# A Nanobody on the Bleomycin Resistance Protein, Mutant by Mutant

The target is the bleomycin resistance protein, and the surface at issue is a patch built mostly from strands, with loops along its edge. It mixes aromatic rings with charged groups of both signs, so a binder has to satisfy flat, greasy areas and isolated charges side by side. The binder is a nanobody, a single antibody domain that makes contact mainly through three loops, CDR1, CDR2 and CDR3. Both chains are numbered sequentially from their first residue.

Target sequence: MSAEEVIPILRVGDAAEAVGWYARLGFVQRWEHRFEPGLPVFTEVARGRVRLYLSEHEGDARPDTLVYLRVADIDAVAAEFGVRVEEAPWGRELELRDPDGNRIRAGEVRD

Starting nanobody: QVQLQESGGGLVQPGGSLRLSCAASGTISSLNPMGWYRQAPGKERELVASILPLGRAYYAESVEGRFTISRDNVKNTLYLQMNSLKPEDTAMYYCRDYRSNSWGQGTQVTVSS

A model of the two together, with the target as the first chain:
């Protein structure tokens, strides 16, 4: 499918650790690149059509980035991370922090 | 499936230049990380240069300052500009798409001393 999309790039300190964390959120690593041992990693994780880049490179992304993720089963996310689902005027949601301080705010899809 | 085809190799004198091309038979995304590898006789294949989705490029120490990786998103073609070639650059050069883990068949570069 040729469609326009947005791929957030998140700054991470350790891509392997971050990949493990995002796997708990249902993301699967698609590929990674490291030029040689000791150099920074750049990688893609995906959950269905949702893609994120995780970069150890300085300058690719700023730390503490917020991403809003709409999910079909917010209760499953809450259970996995041991957090409460909160009610807001716009719906049910929760917020997570990855190991590097990036914020994933998850909201329930109301289709 | 992505199929890759390298071209532009040949015989050149020390100090000369060559530009290698790697064309895809299908569409490669400008977001695919890609790289050039080389393998000299009797040596292990080594990563020479790579380009990441945002255009960040890396080079092996042995070629930094002499080689430039680039791509043309309209033509779906990856390039390696090789300047100031040395006999040590003699090798078979391969293009790789990291996302599909696809490789080309290679193009020979020979720098005669």
């Amino acid at each position: 499918m040729s469609a326009e999309e947005v791929i957030p790039i998140l700054r991470v300190g350790d891509a392997a650790e971050a990949v493990g964390w995002y796997a708990r959120l249902g993301f699967v690593q698609r590929w990674e690149h490291r030029f040689e041992p000791g150099l920074p990693v750049f990688t893609e994780v995906a959950r269905g059509r949702v893609r994120l880049y995780l970069s150890e490179h300085e300058g690719d992304a700023r730390p503490d980035t917020l991403v809003y993720l709409r999910v079909a089963d917010i209760d499953a996310v809450a259970a996995e991370f041991g957090v409460r689902v909160e009610e807001a005027p716009w719906g049910r949601e929760l917020e997570l922090r990855d190991p590097d301080g990036n914020r994933i705010r998850a909201g329930e899809v109301r289709d | 499936q992505v199929q890759l085809q390298e071209s532009g190799g040949g015989l050149v004198q020390p100090g000369g230049s060559l530009r290698l091309s790697c064309a895809a038979s299908g569409t490669i995304s400008s977001l695919n990380p890609m790289g050039w590898y080389r393998q000299a006789p009797g040596k292990e294949r080594e990563l020479v240069a790579s380009i990441l989705p945002l255009g960040r490029a890396y080079y092996a120490e042995s070629v930094e300052g002499r080689f430039t990786i680039s791509r043309d998103n309209v033509k779906n073609t990856l390039y390696l500009q090789m300047n100031s070639l040395k006999p040590e650059d003699t090798a078979m050069y391969y293009c790789r798409d990291y996302r599909s883990n696809s490789w080309g068949q290679g193009t020979q570069v020979t720098v005669s001393s």

On the target's strands, the patch includes I9, R30, W31, E32, H33, F42, E44, R51 and Y53. F35, L39, H57 and D60 come from loops. R30 and R51 are positive, E32, E44 and D60 are negative, and W31, H33, F35, F42, Y53 and H57 offer aromatic faces.

Everything below, structures and outcomes alike, was computed by a prediction model rather than measured, and real binding may differ. For the starting nanobody, the model found no placement it could trust. In each trial, a mutant is compared with the parent, meaning the best design up to that point.

## 1. L31D

The substitution L31D, in the binder's CDR1, gave a mutant that scored above the starting nanobody and became the parent. No contact can be assigned to the old L31, because the starting design had no reliable pose. In the mutant, D31 formed a salt bridge with the target's R51 and a hydrogen bond to the target's Y53. The likely reason for the gain is charge: an acidic side chain can pair with R51, which leucine cannot do.

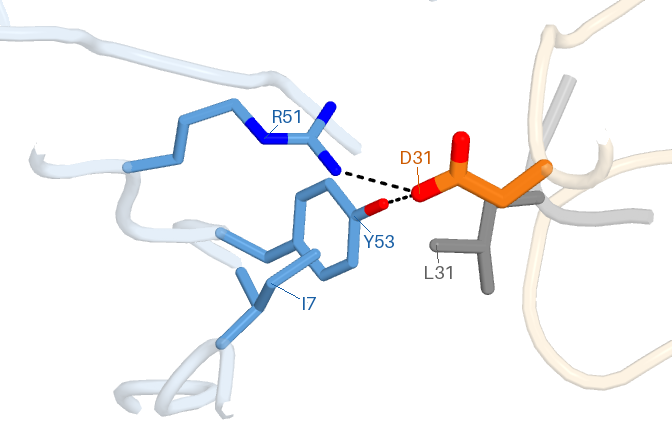
L31D in the binder, with the old side chain in gray, the new one in orange and the target's I7, R51 and Y53 in blue. Here and below, any dashes link polar atoms that lie close in one sampled model; the discussion ignores those that don't recur across predictions.

## 2. L52F

This mutant carried L52F, in CDR2, and it scored far below the parent, which was kept. In the parent, the binder's L52 packed against the target's H33 and F42. With phenylalanine there, the model no longer gave a trustworthy pose, so no new contacts can be read. One might have expected another aromatic ring to suit this aromatic pair. Perhaps the larger side chain did not fit the space leucine had occupied, though without a pose that remains a guess.

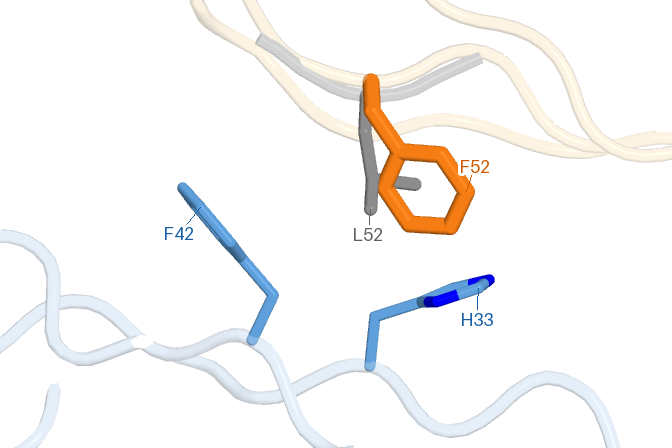
L52F laid onto the earlier design's pose, beside the target's H33 and F42.

## 3. N32R + R99E

Two substitutions came together here, N32R in CDR1 and R99E in CDR3. The mutant scored above the parent and replaced it. The binder's N32 had made no steady contact, and R32 only grazed the target's W31. The change at 99 was more visible. R99 had packed on W31 and paired with the target's E44, but it also sat close to two like charges, R30 and R51. E99 still packed on W31, and it now packed on R30 and formed a salt bridge with it.

The binder's P33 also gained packing on the target's H33, while D31 lost its hydrogen bond to Y53, and P53 lost its packing on F42 and Y53. Relief of the positive charge crowding may have helped, but the pair was not separated, so neither substitution can claim the improvement.

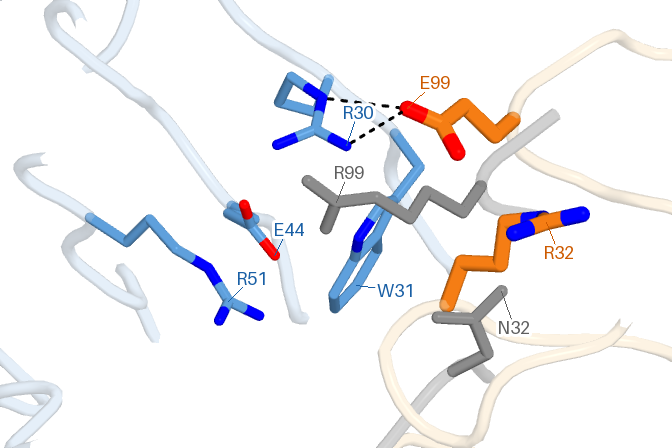
R99E and N32R in the binder, near the target's R30, W31, E44 and R51.

## 4. R56E

R56E, in CDR2, left the score level with the parent's, and the parent was retained. The binder's R56 had formed a salt bridge with the target's D60. E56, which carries the same sign of charge as D60, made no steady contact. The binder's Y58 also lost its packing on the target's H57, while D31 gained packing on R51. The loss of a salt bridge would suggest a penalty, yet none was predicted, and the contacts do not fully explain why.

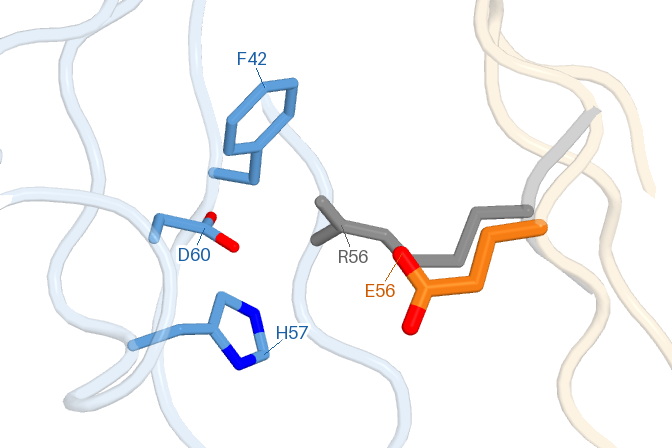
R56E in the binder, near the target's F42, H57 and D60.

## 5. D31L

D31L returned leucine to position 31 of CDR1, now in the background of the newer parent. The mutant scored far below that parent, so D31 stayed. The salt bridge between the binder's D31 and the target's R51 disappeared, and L31 only brushed W31 and Y53. Some packing appeared elsewhere: the binder's S50 on F35, P53 on F42 and R56 on H57. E99, however, lost its packing on R30. The new contacts evidently did not compensate, and the simplest inference is that an uncharged leucine left R51 without its acidic partner.

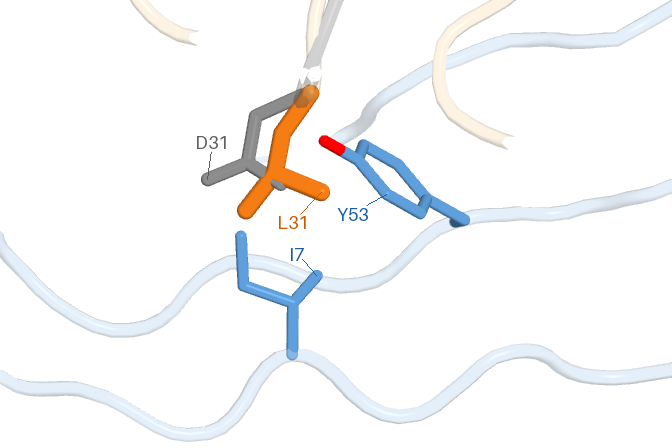
D31L in the binder, with the old binder laid onto the new pose, near the target's I7 and Y53.

## 6. P33L

P33L, also in CDR1, produced a mutant that scored far below the parent, and it was not carried forward. The binder's P33 had packed on the target's W31 and H33. L33 kept both contacts and added F42, so the local picture alone looks like an improvement.

The rest of the interface tells another story, because the whole pose shifted. D31 lost its salt bridge with R51, and both S50 and L52 lost their packing on H33. In exchange, T27 packed on the target's S2, S50 on F35 and L52 on H57. Proline holds the chain more rigidly than leucine does, and losing that restraint may have let the loop move.

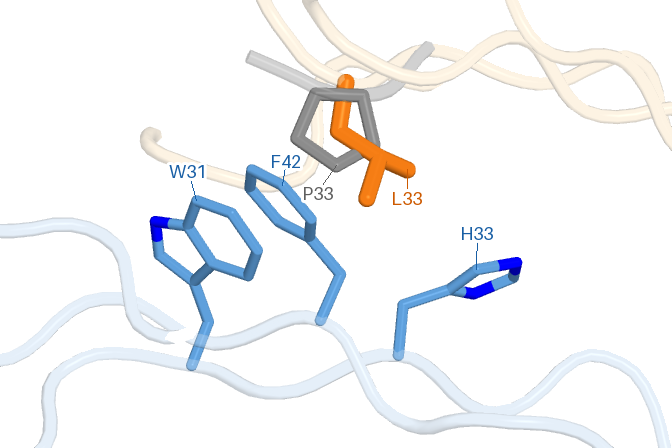
P33L in the binder, with the old binder laid onto the new pose, near the target's W31, H33 and F42.

## 7. P33S

The same CDR1 position was given a small polar side chain in P33S. This mutant scored far below the parent, which remained in place. The contacts of P33 with the target's W31 and H33 could not be followed, since the model offered no reliable pose for the mutant. Serine has neither proline's rigid ring nor much surface to set against those two aromatic residues, and either lack could have contributed.

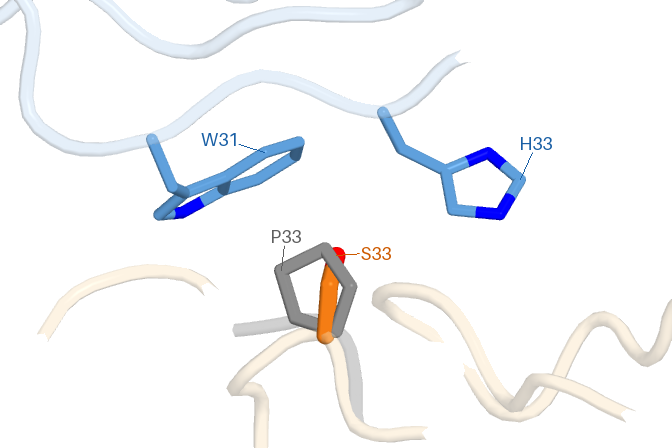
P33S laid onto the earlier design's pose, beside the target's W31 and H33.

## 8. P33H + Y59I

P33H in CDR1 was combined with Y59I in CDR2, and the modelled interface deteriorated badly, leaving the parent unchanged. In the parent, the binder's P33 packed on the target's W31 and H33, whereas Y59 made only slight contact with F35. Neither new side chain could be placed with confidence. Histidine is aromatic but lacks proline's rigidity, which may matter here. Because the substitutions were made together, the drop cannot be assigned to one of them.

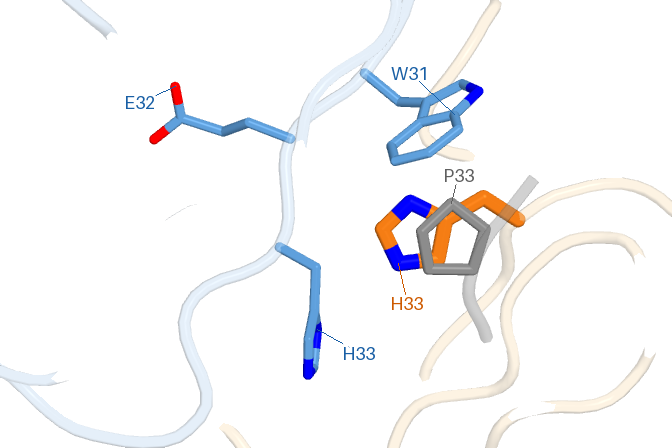
P33H in the binder, near the target's W31, E32 and H33.

## 9. P33N

P33N tested a polar amide at the same place in CDR1. The mutant scored far below the parent and was set aside. Once more, the packing of the binder's P33 on the target's W31 and H33 gave way to a prediction without a dependable pose. Asparagine can form hydrogen bonds, but it is flexible and polar where proline had been rigid and nonpolar. That loss is a plausible reason for the result, not a demonstrated one.

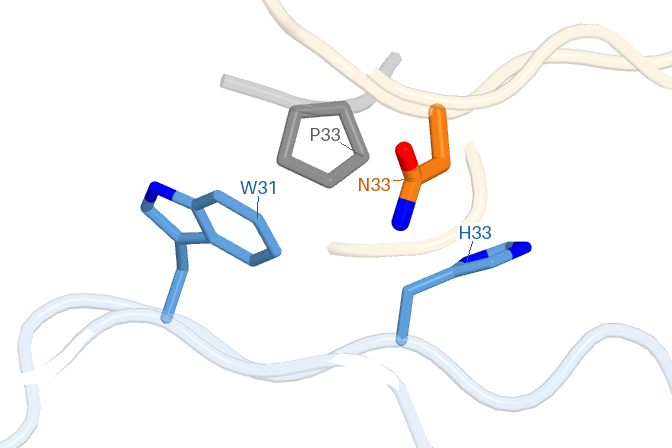
P33N in the binder, beside the target's W31 and H33.

## 10. P33W + Y58S

This mutant joined P33W in CDR1 to Y58S in CDR2. It scored far below the parent, and neither substitution was kept. The parent's P33 packed on the target's W31 and H33, and its Y58 packed on H33, F35 and H57. No reliable pose emerged for the mutant, so what W33 and S58 did is unknown. Y58S removed an aromatic ring that had touched three target residues, which could be costly, but P33W may have been just as harmful.

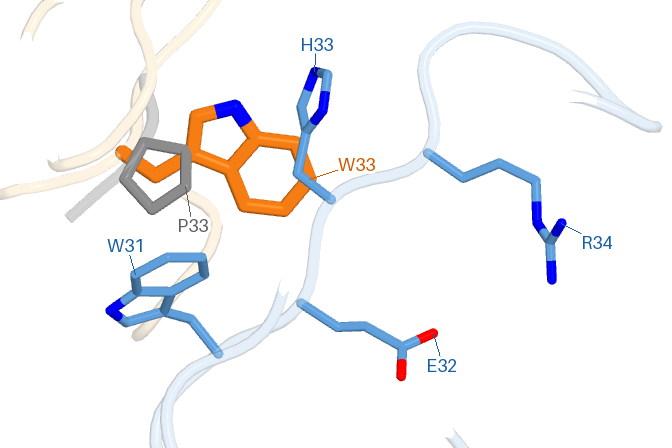
P33W laid onto the earlier design's pose, near the target's W31, E32, H33 and R34.

## 11. D31N + Y59K

D31N in CDR1 and Y59K in CDR2 were introduced together, and the mutant scored far below the parent, which carried on unchanged. The binder's D31 had held a salt bridge with the target's R51, while Y59 had made only light contact with F35. The mutant had no trustworthy pose. Asparagine is close to aspartate in size but has no charge, so it cannot replace the salt bridge. That may account for much of the fall, although a contribution from Y59K cannot be excluded.

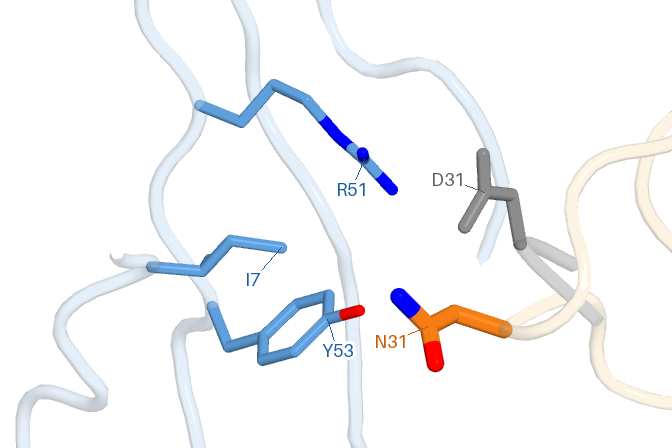
D31N in the binder, near the target's I7, R51 and Y53.

## 12. Y58R

Y58R changed one CDR2 residue on its own. The mutant scored below the parent, by a plain margin rather than a collapse, and the parent stood. The binder's Y58 had packed on the target's H33, F35 and H57; R58 kept only the contact with F35. The neighboring L52 also lost its packing on F42. Arginine is long enough to reach across a surface, but it has no aromatic ring, which probably made it a poorer match for this cluster of rings.

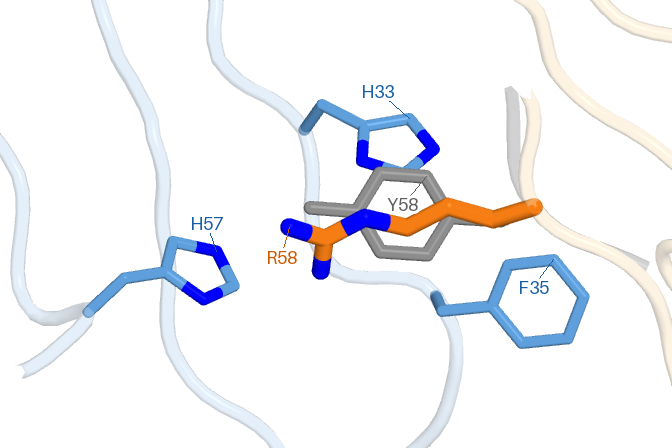
Y58R in the binder, near the target's H33, F35 and H57.

## 13. D31Y

D31Y put a large aromatic side chain at position 31 of CDR1. The modelled interface deteriorated severely, and D31 was retained. The salt bridge between the binder's D31 and the target's R51 had no counterpart that could be seen, as the pose was not reliable. Tyrosine can pack and form hydrogen bonds, but it lacks the negative charge that could pair with R51, which is the likeliest reason for the loss.

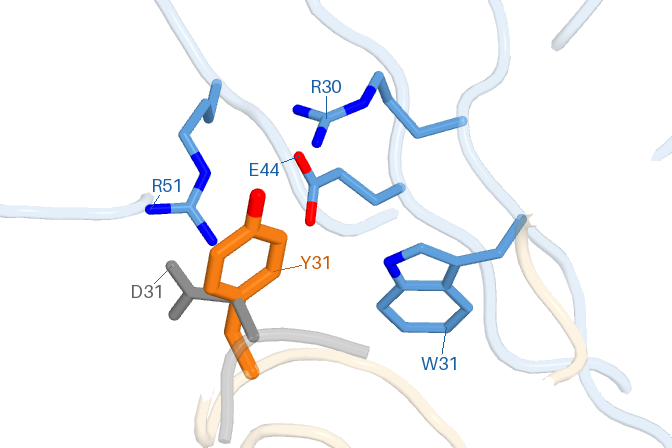
D31Y laid onto the earlier design's pose, near the target's R30, W31, E44 and R51.

## 14. R32D

With R32D, the neighboring CDR1 position changed from positive to negative. The mutant scored below the parent and was not adopted. The binder's R32 had only grazed the target's W31, whereas D32 formed a hydrogen bond to W31, and P53 gained packing on Y53. Against this, D32 sat close to the target's E44, which has the same charge, and P33 lost its packing on H33. Repulsion from E44 may have outweighed the new hydrogen bond.

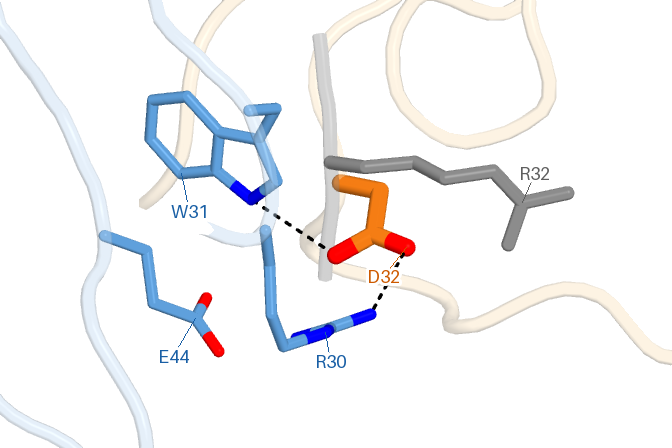
R32D in the binder, near the target's R30, W31 and E44.

## 15. S50R

S50R replaced a small CDR2 side chain with a long, charged one. The mutant scored far below the parent, which was kept. The binder's S50 had packed on the target's H33 and formed a hydrogen bond to it. No dependable pose was found with R50, so the fate of those contacts is unknown. Arginine's bulk may simply have been too much for a place where serine had sat close to the target.

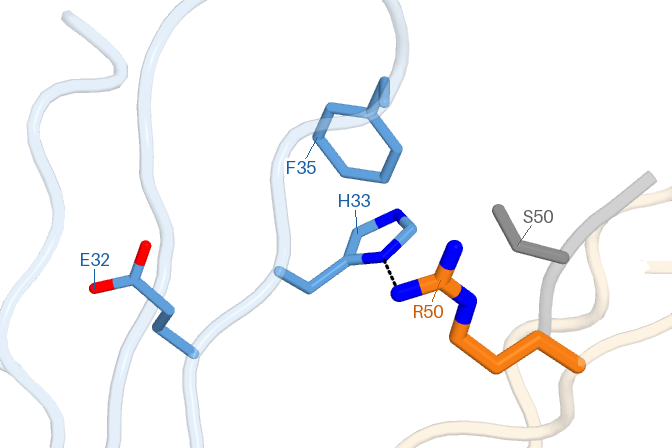
S50R in the binder, near the target's E32, H33 and F35.

## 16. L52E

L52E revisited position 52 of CDR2 with an acidic side chain, and the mutant scored above the parent and took its place. The binder's L52 had packed on the target's H33 and F42. E52 kept both contacts and added a hydrogen bond to H33. Nearby, L54 gained packing on Y53 and R56 gained packing on H57, while Y58 exchanged its packing on H57 for a hydrogen bond. A polar group that can bond to H33 without giving up the packing is a reasonable explanation for the improvement.

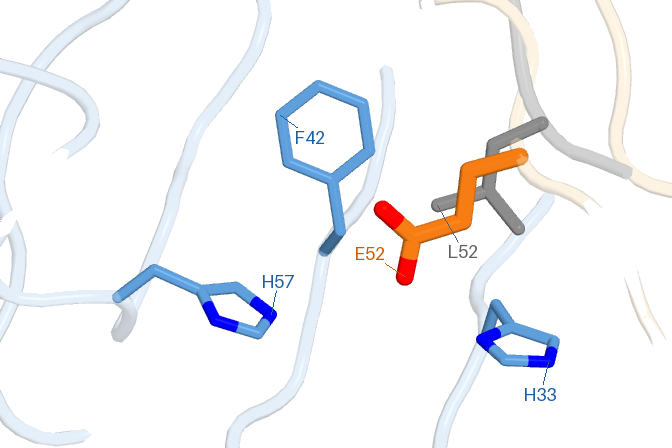
L52E in the binder, near the target's H33, F42 and H57.

## The Best Design

The best design overall was the L52E mutant, which combined L31D, N32R, R99E and L52E. It scored far above the starting nanobody, and its interface was predicted with confidence.

Final nanobody: QVQLQESGGGLVQPGGSLRLSCAASGTISSDRPMGWYRQAPGKERELVASIEPLGRAYYAESVEGRFTISRDNVKNTLYLQMNSLKPEDTAMYYCRDYESNSWGQGTQVTVSS

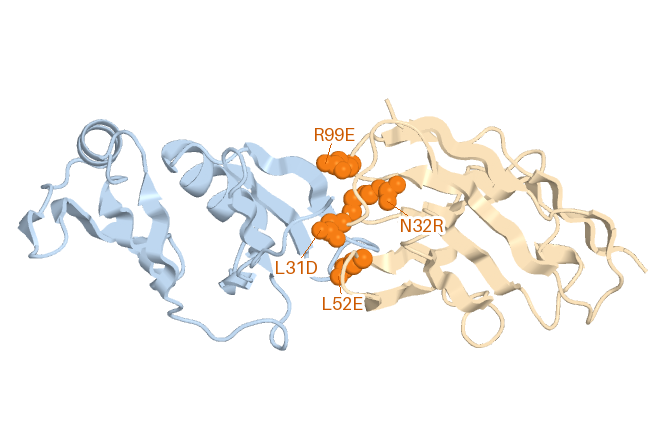
The whole final complex, with the target in pale blue, the binder in pale orange and the side chains that differ from the start as orange spheres.

## What This Target Wants from a Binder

The predictions favor a binder that centers on the target's W31 and H33 and places charges with care around them. Position 31 called for an acid to pair with R51: aspartate helped when introduced, and leucine and tyrosine were each predicted to be far worse. Asparagine also failed, though alongside Y59K.

Position 33 favored proline, which packed on W31 and H33. Leucine, serine and asparagine all failed alone, and histidine and tryptophan failed in pairs. Their shared lack of proline's rigidity is a plausible thread, but not a proven one.

In CDR2, position 50 suited a small serine that could bond to H33, and arginine should be avoided there. Position 52 needed a side chain that packs on H33 and F42; glutamate did so while adding a hydrogen bond, whereas phenylalanine was strongly disfavored. Position 58 favored tyrosine, which met H33, F35 and L39 and bonded to H57 in the final model. Position 56 was more tolerant: arginine paired with D60, yet glutamate scored about the same before L52E was present.

The evidence is softer at positions 32 and 99. Arginine at 32 was preferred to aspartate, which came near E44, but its advantage over asparagine was never isolated. Glutamate at 99 arrived with it, so its share of that gain is also unknown. In the final model, E99 packed on W31, and its earlier salt bridge with R30 was no longer among the contacts.

Other binder residues, including L47, P53, L54 and Y98, also touched the target in the final model but were never varied, so their importance remains open. For further design, the predictions favor keeping D31, P33, S50 and Y58, matching each charge to its opposite, and avoiding bulk where a small side chain already fits.